# Mutational analysis of a minibinder against a plasmid maintenance system killer protein

The binder covered a largely helical surface of the target, the plasmid maintenance system killer protein from Pseudomonadota, where a hydrophobic patch is bordered by charged and polar side chains. All structures and binding outcomes came from computed predictions, and none was measured.

Target sequence: MILSFRHKGLEAFYRTGSMRGIQAAQAGKLKRILGLLDVAQTPQDMNIPAFKLHPLKGDLAGHWSVWVNGNWRVTFRFVEAGVELVNYQDYH

Starting binder sequence: QAAEELLKAATSEKTKEVIKQFLAELEQGKIPVNSKSILLGRLMNRLRGVAKEEGEIEVRFRVRAGDVSTVMKSPVPKDVAPAIQKLSQ

Predicted starting complex, target first:
């Protein structure tokens, strides 16, 4: 269950389908990522080849990344109650 | 619908309460629309606390999101586990 977002545009897309805060070409992939995040209980539930799941390090230790396309990624952290701090960033 | 079938199967008051609240939120449009398997998975997530307290059975179910799918495992309350397994087929 997704508990919180760090990215307001992605949160709006998740709640309403608004594409204002996301790249419209990525909407299909983002819907798949968010749909699975909604029901995932562990990071391994997101371990799908197309998503290129990997753990983050440093200041984001404990967070995970899945690949959207190009340099764009969705990142998040699992806690006991669900998934929090869902973010959406271009990682150049 | 699937949540109504689970409510009929539930015997625990806590299980019933969780399902009724989920149905109320769904009717109020507070739950994002998605596939049946994702909606079932969301309900199962809410039931996990009841499963811990009252006894749990781990069920396997396929979650579909567009053209991707995966098999997930979730603990569910014993009283609804047979109905969840049937609905996930």
């Amino acid at each position: 269950m997704i508990l919180s977002f760090r990215h307001k545009g992605l949160e709006a897309f998740y709640r309403t389908g608004s594409m204002r805060g996301i790249q419209a070409a990525q909407a299909g992939k983002l819907k798949r990522i968010l749909g699975l995040l909604d029901v995932a209980q562990t990071p391994q539930d997101m371990n799908i080849p197309a998503f290129k799941l990997h753990p983050l390090k440093g200041d984001l230790a404990g967070h995970w990344s899945v690949w959207v396309n190009g340099n764009w990624r969705v990142t998040f952290r699992f806690v006991e109650a669900g998934v929090e701090l869902v973010n959406y960033q271009d990682y150049h | 619908q699937a949540a109504e079938e689970l409510l009929k199967a539930a015997t625990s008051e806590k299980t019933k309460e969780v399902i009724k609240q989920f149905l109320a939120e769904l009717e109020q449009g507070k739950i994002p629309v998605n596939s049946k398997s994702i909606l079932l998975g969301r309900l199962m997530n809410r039931l996990r606390g009841v499963a811990k307290e009252e006894g749990e059975i781990e069920v396997r179910f396929r979650v579909r999101a567009g053209d991707v799918s995966t098999v997930m495992k979730s603990p569910v309350p014993k009283d609804v586990a047979p109905a969840i397994q049937k609905l996930s087929q």

Two strands of the 89-residue binder lay across target Leu36, Val39 and Ile48, while its third helix met target Gly35, Asp38 and Gln41. Each variant was compared with its parent sequence, the best design at that point. Residues belong to the binder unless assigned to the target.

(1) Ala65Val enlarged a first-strand residue that rested against target Arg32 and Leu36. All told, the variant was predicted to bind more weakly than the parent sequence, and it was dropped. No reliable binding arrangement emerged, possibly because the branched valine needed more room than this site offered.

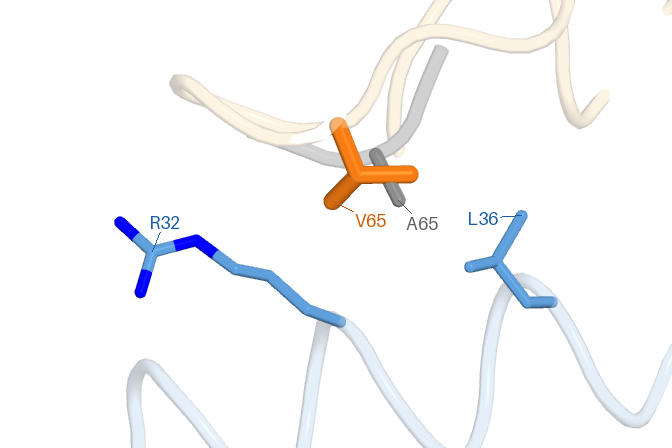
Ala65Val is shown with the old side chain in gray, the new one in orange, and target Arg32 and Leu36 in blue. The close-ups each come from a single predicted structure, whose polar contacts are dashed; some don't hold up in repeat predictions, and the text doesn't count them.

(2) The binder was changed by Asp67Gln/Thr70Trp, replacing a loop aspartate salt-bridged to target Arg32 and a second-strand threonine touching target Ile48. What followed for predicted binding was impairment, and the pair was discarded. The complex could not be modelled with confidence; the lost charge, the bulky indole or both may have been responsible.

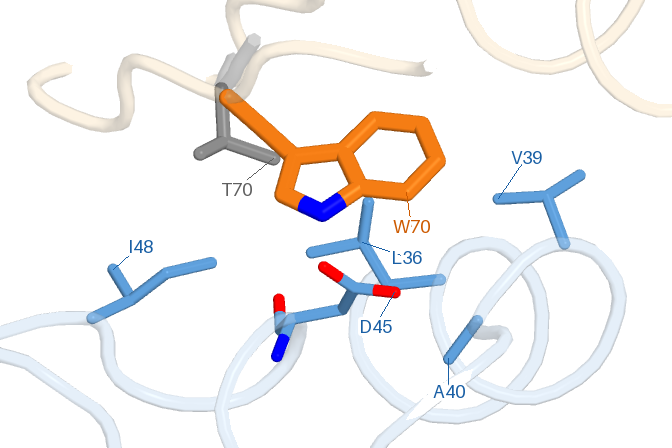
Thr70Trp is shown with target Leu36, Val39, Ala40, Asp45 and Ile48.

(3) Glu58Pro altered a first-strand position with no consistent target contact. This binder was expected to bind about as avidly as the parent sequence, which was retained. Proline likewise made no steady contact, probably explaining the tolerance, although Pro32 lost its contact with target Tyr14.

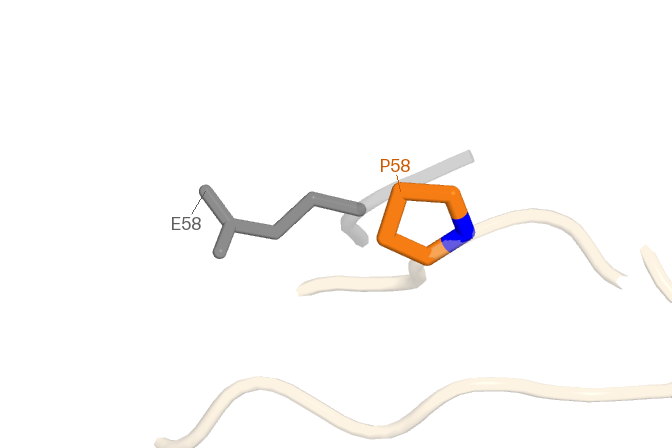
Glu58Pro is shown with no target residue near enough to draw.

(4) Asn45Arg replaced a third-helix residue that hydrogen-bonded to the backbone of target Asp38. When assessed, its computed binding was weaker than that of the parent sequence, so asparagine stayed. The variant had no dependable placement on the target. A long, charged arginine may have been unable to reproduce the short amide's bond to the main chain.

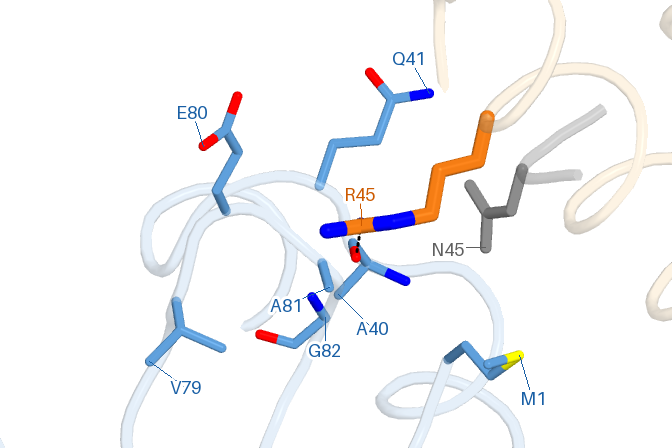
Asn45Arg is shown with nearby target residues including Met1, Ala40, Gln41 and Glu80.

(5) Met72Phe/Ser74Asn changed the second strand, where methionine lay against target Val39, Ala40 and Asp45 and serine hydrogen-bonded to target Gln41. In the prediction, the mutant looked like a step backward and was set aside. Its position on the target was uncertain. A rigid ring may have fitted less well than flexible methionine, but the two mutations were not separated.

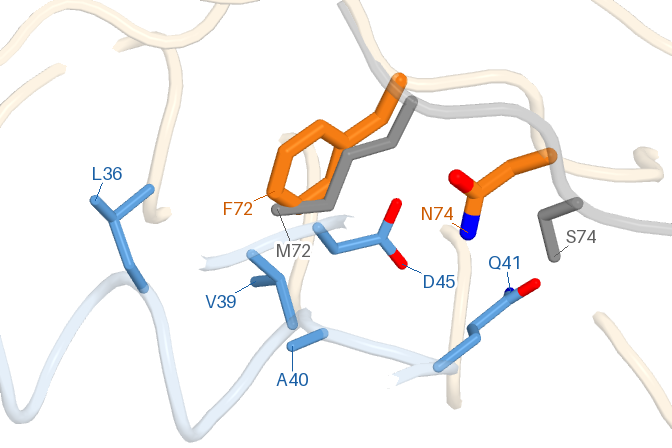
Met72Phe/Ser74Asn is shown with target Leu36, Val39, Ala40, Gln41 and Asp45.

(6) Lys36Glu/Val68Ile altered a third-helix lysine without steady target contact and a second-strand valine touching target Arg32. Overall, the variant was predicted to bind more strongly, and it became the parent sequence. Ile68 reached target Ile48 and Phe51 as well as Arg32, while Thr70 lost contact with target Ile48. Fuller hydrophobic packing was a plausible cause, though Glu36, also without steady contact, could have contributed through its charge.

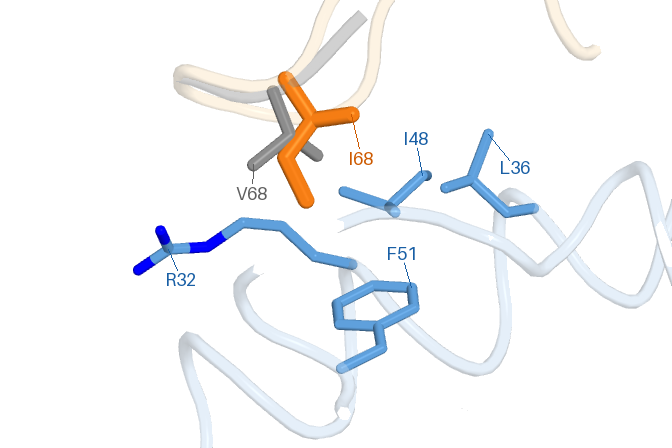
Val68Ile is shown with target Arg32, Leu36, Ile48 and Phe51.

(7) Gly41Trp/Pro75Gln changed a third-helix glycine that grazed target Val39 and a second-strand proline that grazed target Gln41. The predicted consequence was severe impairment of binding, and neither mutation was kept. No convincing complex was obtained. Tryptophan may have crowded the helix away from the target, although removing proline could also have reshaped the strand.

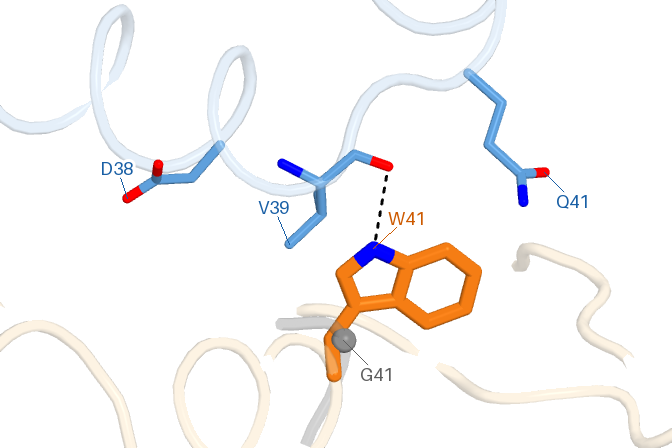
Gly41Trp is shown with target Asp38, Val39 and Gln41.

(8) Arg48Tyr replaced a third-helix arginine lying against target Gln41. The resulting binder was expected to bind less avidly than the parent sequence and was not pursued. Tyrosine made no consistent target contact, suggesting that its stiff ring could not meet the glutamine as a flexible side chain could.

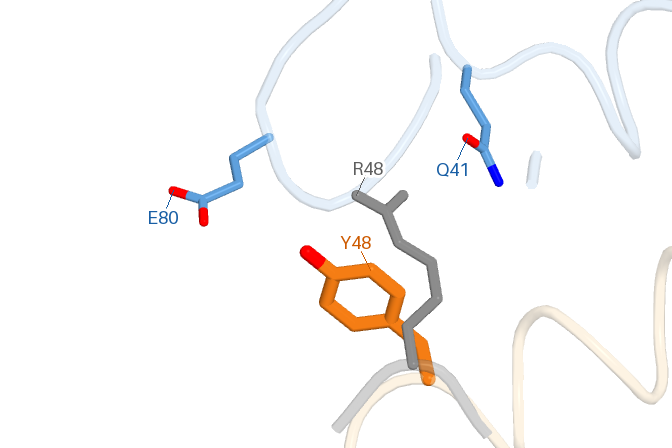
Arg48Tyr is shown with target Gln41 and Glu80.

(9) Ile38Leu moved the branch point of a third-helix side chain resting on target Gly35 and Val39. Its modelled binding was on par with that of the parent sequence, which remained in place. Leucine kept both contacts, probably owing to its similar size and hydrophobicity, although packing was lost between Pro32 and target Tyr14 and between Arg42 and target Asp38.

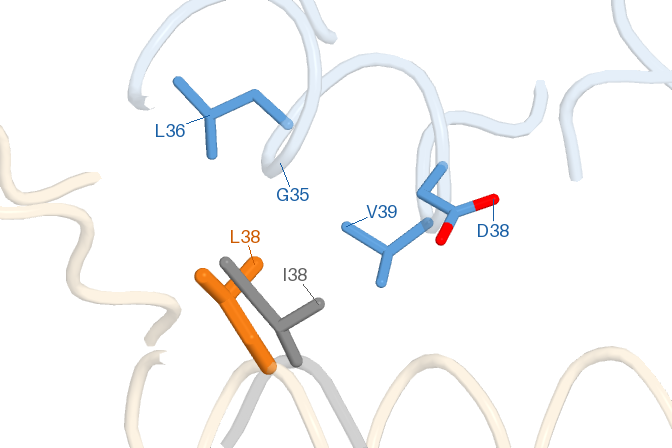
Ile38Leu is shown with target Gly35, Leu36, Asp38 and Val39.

(10) Arg48Asp/Ile68Asn replaced the arginine beside target Gln41 and the isoleucine contacting target Arg32, Ile48 and Phe51. As modelled, the mutant looked like a large step backward and was rejected. It could not be placed reliably. A polar amide probably suited the hydrophobic patch poorly, and the short, acidic aspartate may have added to the loss.

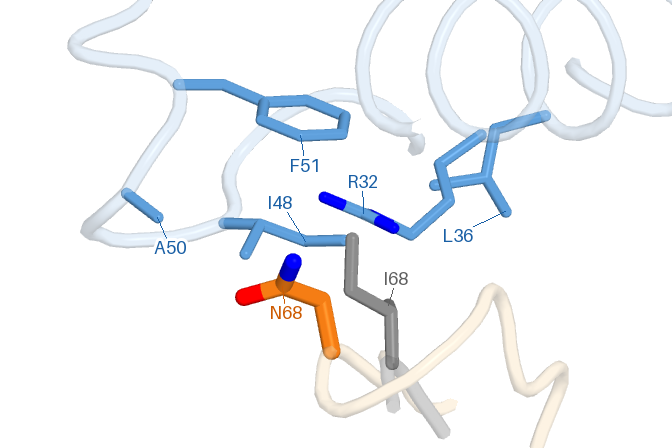
Ile68Asn is shown with target Arg32, Leu36, Ile48, Ala50 and Phe51.

(11) Arg42Lys exchanged a third-helix residue that lay against target Asp38 and formed a salt bridge with it. On balance, the variant was predicted to bind more strongly, and it became the parent sequence. Lysine preserved both interactions, Asn34 gained a hydrogen bond to the backbone of target Lys31, and Thr70 again touched target Ile48. The smaller charged group may have let the binder settle differently.

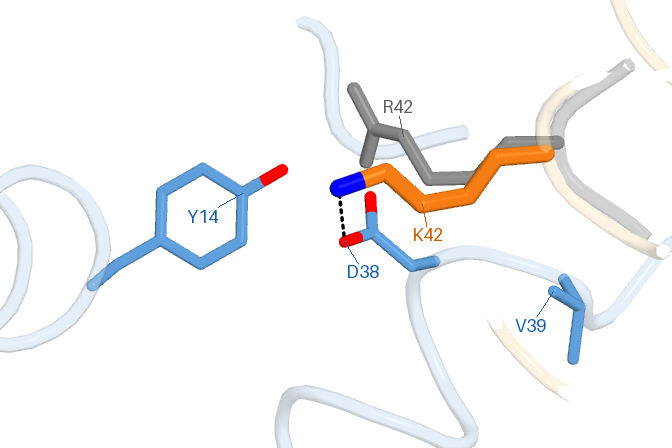
Arg42Lys is shown with target Tyr14, Asp38 and Val39.

(12) Lys42Arg/Leu43Ala reverted the partner of target Asp38 and shortened a neighbor lacking steady target contact. What followed for computed binding was essentially no net effect, so Lys42 and Leu43 stayed. Arginine maintained the packing and salt bridge, but the Asn34 hydrogen bond disappeared. The contacts did not explain why the reversion carried no clear cost alongside Ala43.

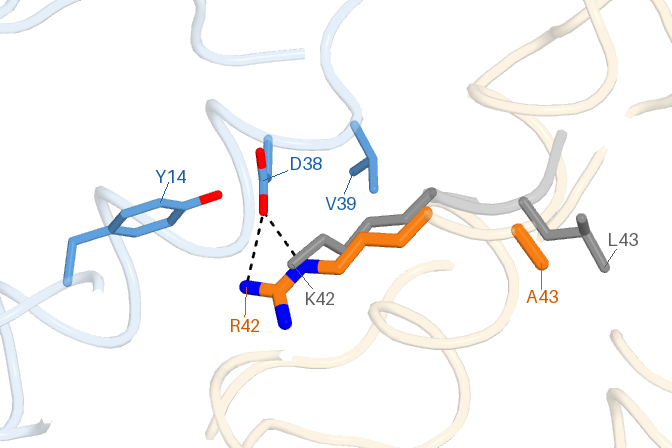
Lys42Arg/Leu43Ala is shown with target Tyr14, Asp38 and Val39.

(13) Ser74Met replaced the second-strand serine hydrogen-bonded to target Gln41. This binder was expected to bind more avidly than the parent sequence and took its place. Methionine lay against target Gln41, which now formed a hydrogen bond with Arg48. The gain plausibly came from adding packing while the glutamine still had a polar partner.

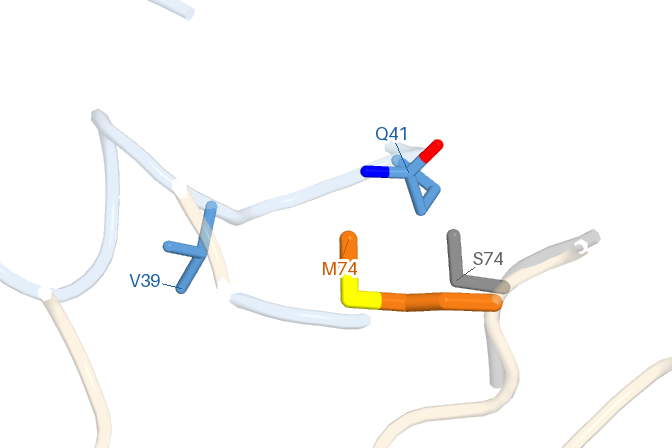
Ser74Met is shown with target Val39 and Gln41.

(14) Val33Leu/Met74Glu changed a loop valine in marginal contact with target Lys31 and the methionine against target Gln41. Predicted binding was far weaker than that of the parent sequence, and both mutations were dropped. Glu74 touched and hydrogen-bonded to target Gln41, but Leu33 had no steady contact, and Pro32 and Asn34 lost target Tyr14 and Lys31, respectively. Either a disturbed loop or the new charge could have outweighed the added bond.

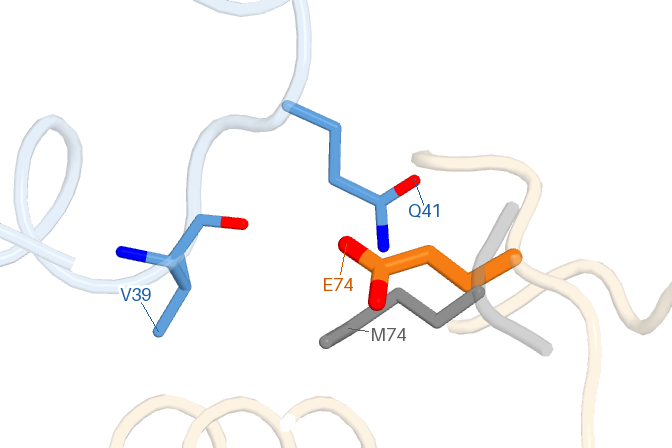
Met74Glu is shown with target Val39 and Gln41.

(15) Ile38Thr/Ile68Val shortened two isoleucines, the first touching target Gly35 and the second target Arg32, Leu36, Ile48 and Phe51. The mutant looked like a setback for predicted binding and was not kept. Thr38 still met target Gly35, as Asn34 now did, but Val68 lost target Leu36 and Phe51. Reduced hydrophobic coverage would agree with variant 6, although the polar threonine may have shared responsibility.

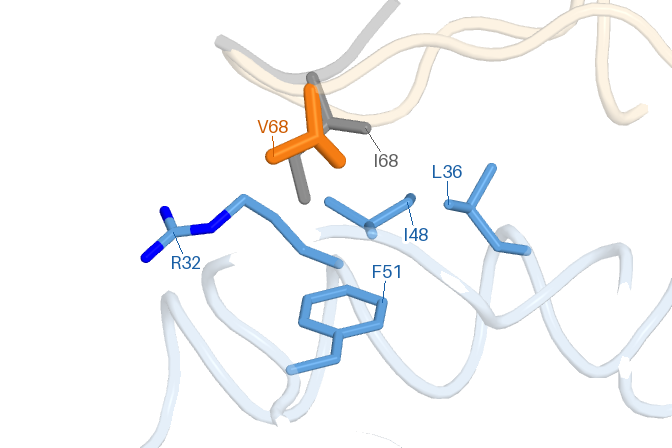
Ile68Val is shown with target Arg32, Leu36, Ile48 and Phe51.

(16) Asp67Glu lengthened the loop residue salt-bridged to target Arg32. All told, the variant was predicted to bind much like the parent sequence, which was retained. Glutamate kept the bridge and added packing against the same arginine, suggesting that charge mattered more here than length.

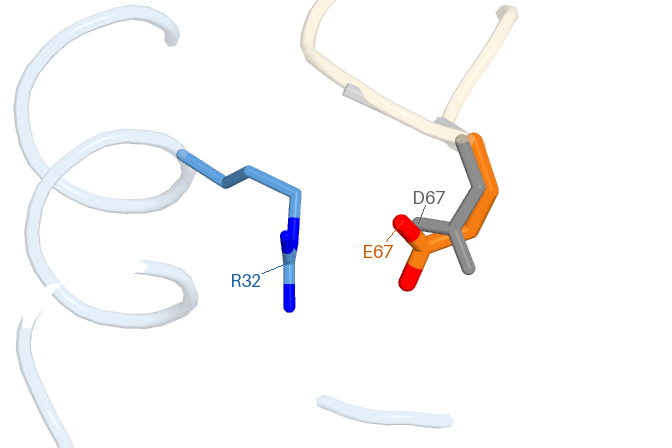
Asp67Glu is shown with target Arg32.

(17) The binder was changed by Lys42Trp, removing the lysine that contacted and charge-paired with target Asp38. The result for modelled binding was severe impairment, and lysine stayed. No trustworthy arrangement was found. Tryptophan cannot form a salt bridge, and its bulk probably fitted poorly where both lysine and arginine had been accommodated.

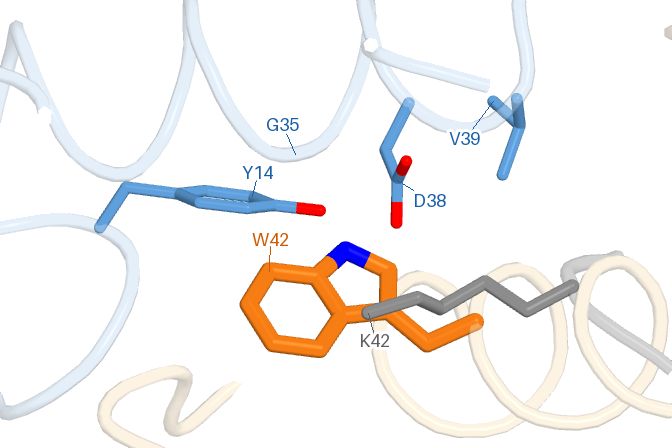
Lys42Trp is shown with target Tyr14, Gly35, Asp38 and Val39.

(18) Arg48Gln/Asp67Glu changed the residues that hydrogen-bonded to target Gln41 and salt-bridged to target Arg32, respectively. This binder was expected to bind more avidly than the parent sequence, and both mutations were adopted. Both interactions persisted, so the contacts did not explain the gain. Because Asp67Glu alone had been neutral in the same parent sequence, Gln48 probably contributed, either by itself or together with Glu67.

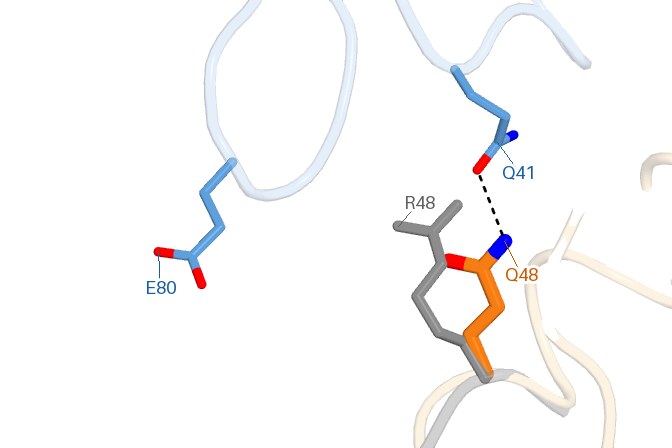
Arg48Gln is shown with target Gln41 and Glu80.

The best design overall was variant 18, carrying Lys36Glu/Arg42Lys/Arg48Gln/Asp67Glu/Val68Ile/Ser74Met. Its predicted binding was far better than that of the starting design, and its interface was modelled with confidence.

Final binder sequence: QAAEELLKAATSEKTKEVIKQFLAELEQGKIPVNSESILLGKLMNRLQGVAKEEGEIEVRFRVRAGEISTVMKMPVPKDVAPAIQKLSQ

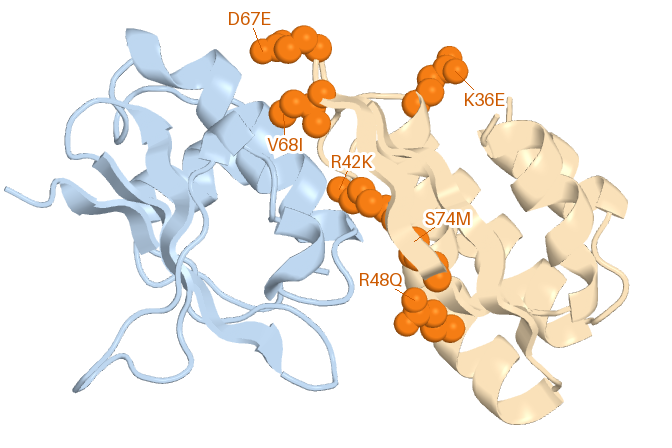
The final complex is shown with the target in pale blue, the binder in pale orange, and side chains that differ from the start as orange spheres.

The predictions favored close, mostly aliphatic packing at the center of this surface. Val63 covered target Leu36 and Val39, Met72 covered target Val39 and Ala40, and Ile68 reached target Ile48 and Phe51, supported by Thr70. Position 65 did better as alanine than as valine, while position 38 accepted isoleucine or leucine over target Gly35.

Around that center, the predictions favored a positive residue at position 42, preferably lysine, for target Asp38, and either acidic residue at position 67 for target Arg32. Asn45 supplied a hydrogen bond to the target backbone, and target Gln41 was best served by the amides of Asn45 and Gln48 with packing from Met74.

The single substitutions to avoid on this evidence were tryptophan at 42, arginine at 45, tyrosine at 48 and valine at 65. Aromatic residues at 41, 70 and 72, polar residues at 38 and 68, and glutamate at 74 were also disfavored in the predictions, though less certainly, because each was tested only alongside another mutation.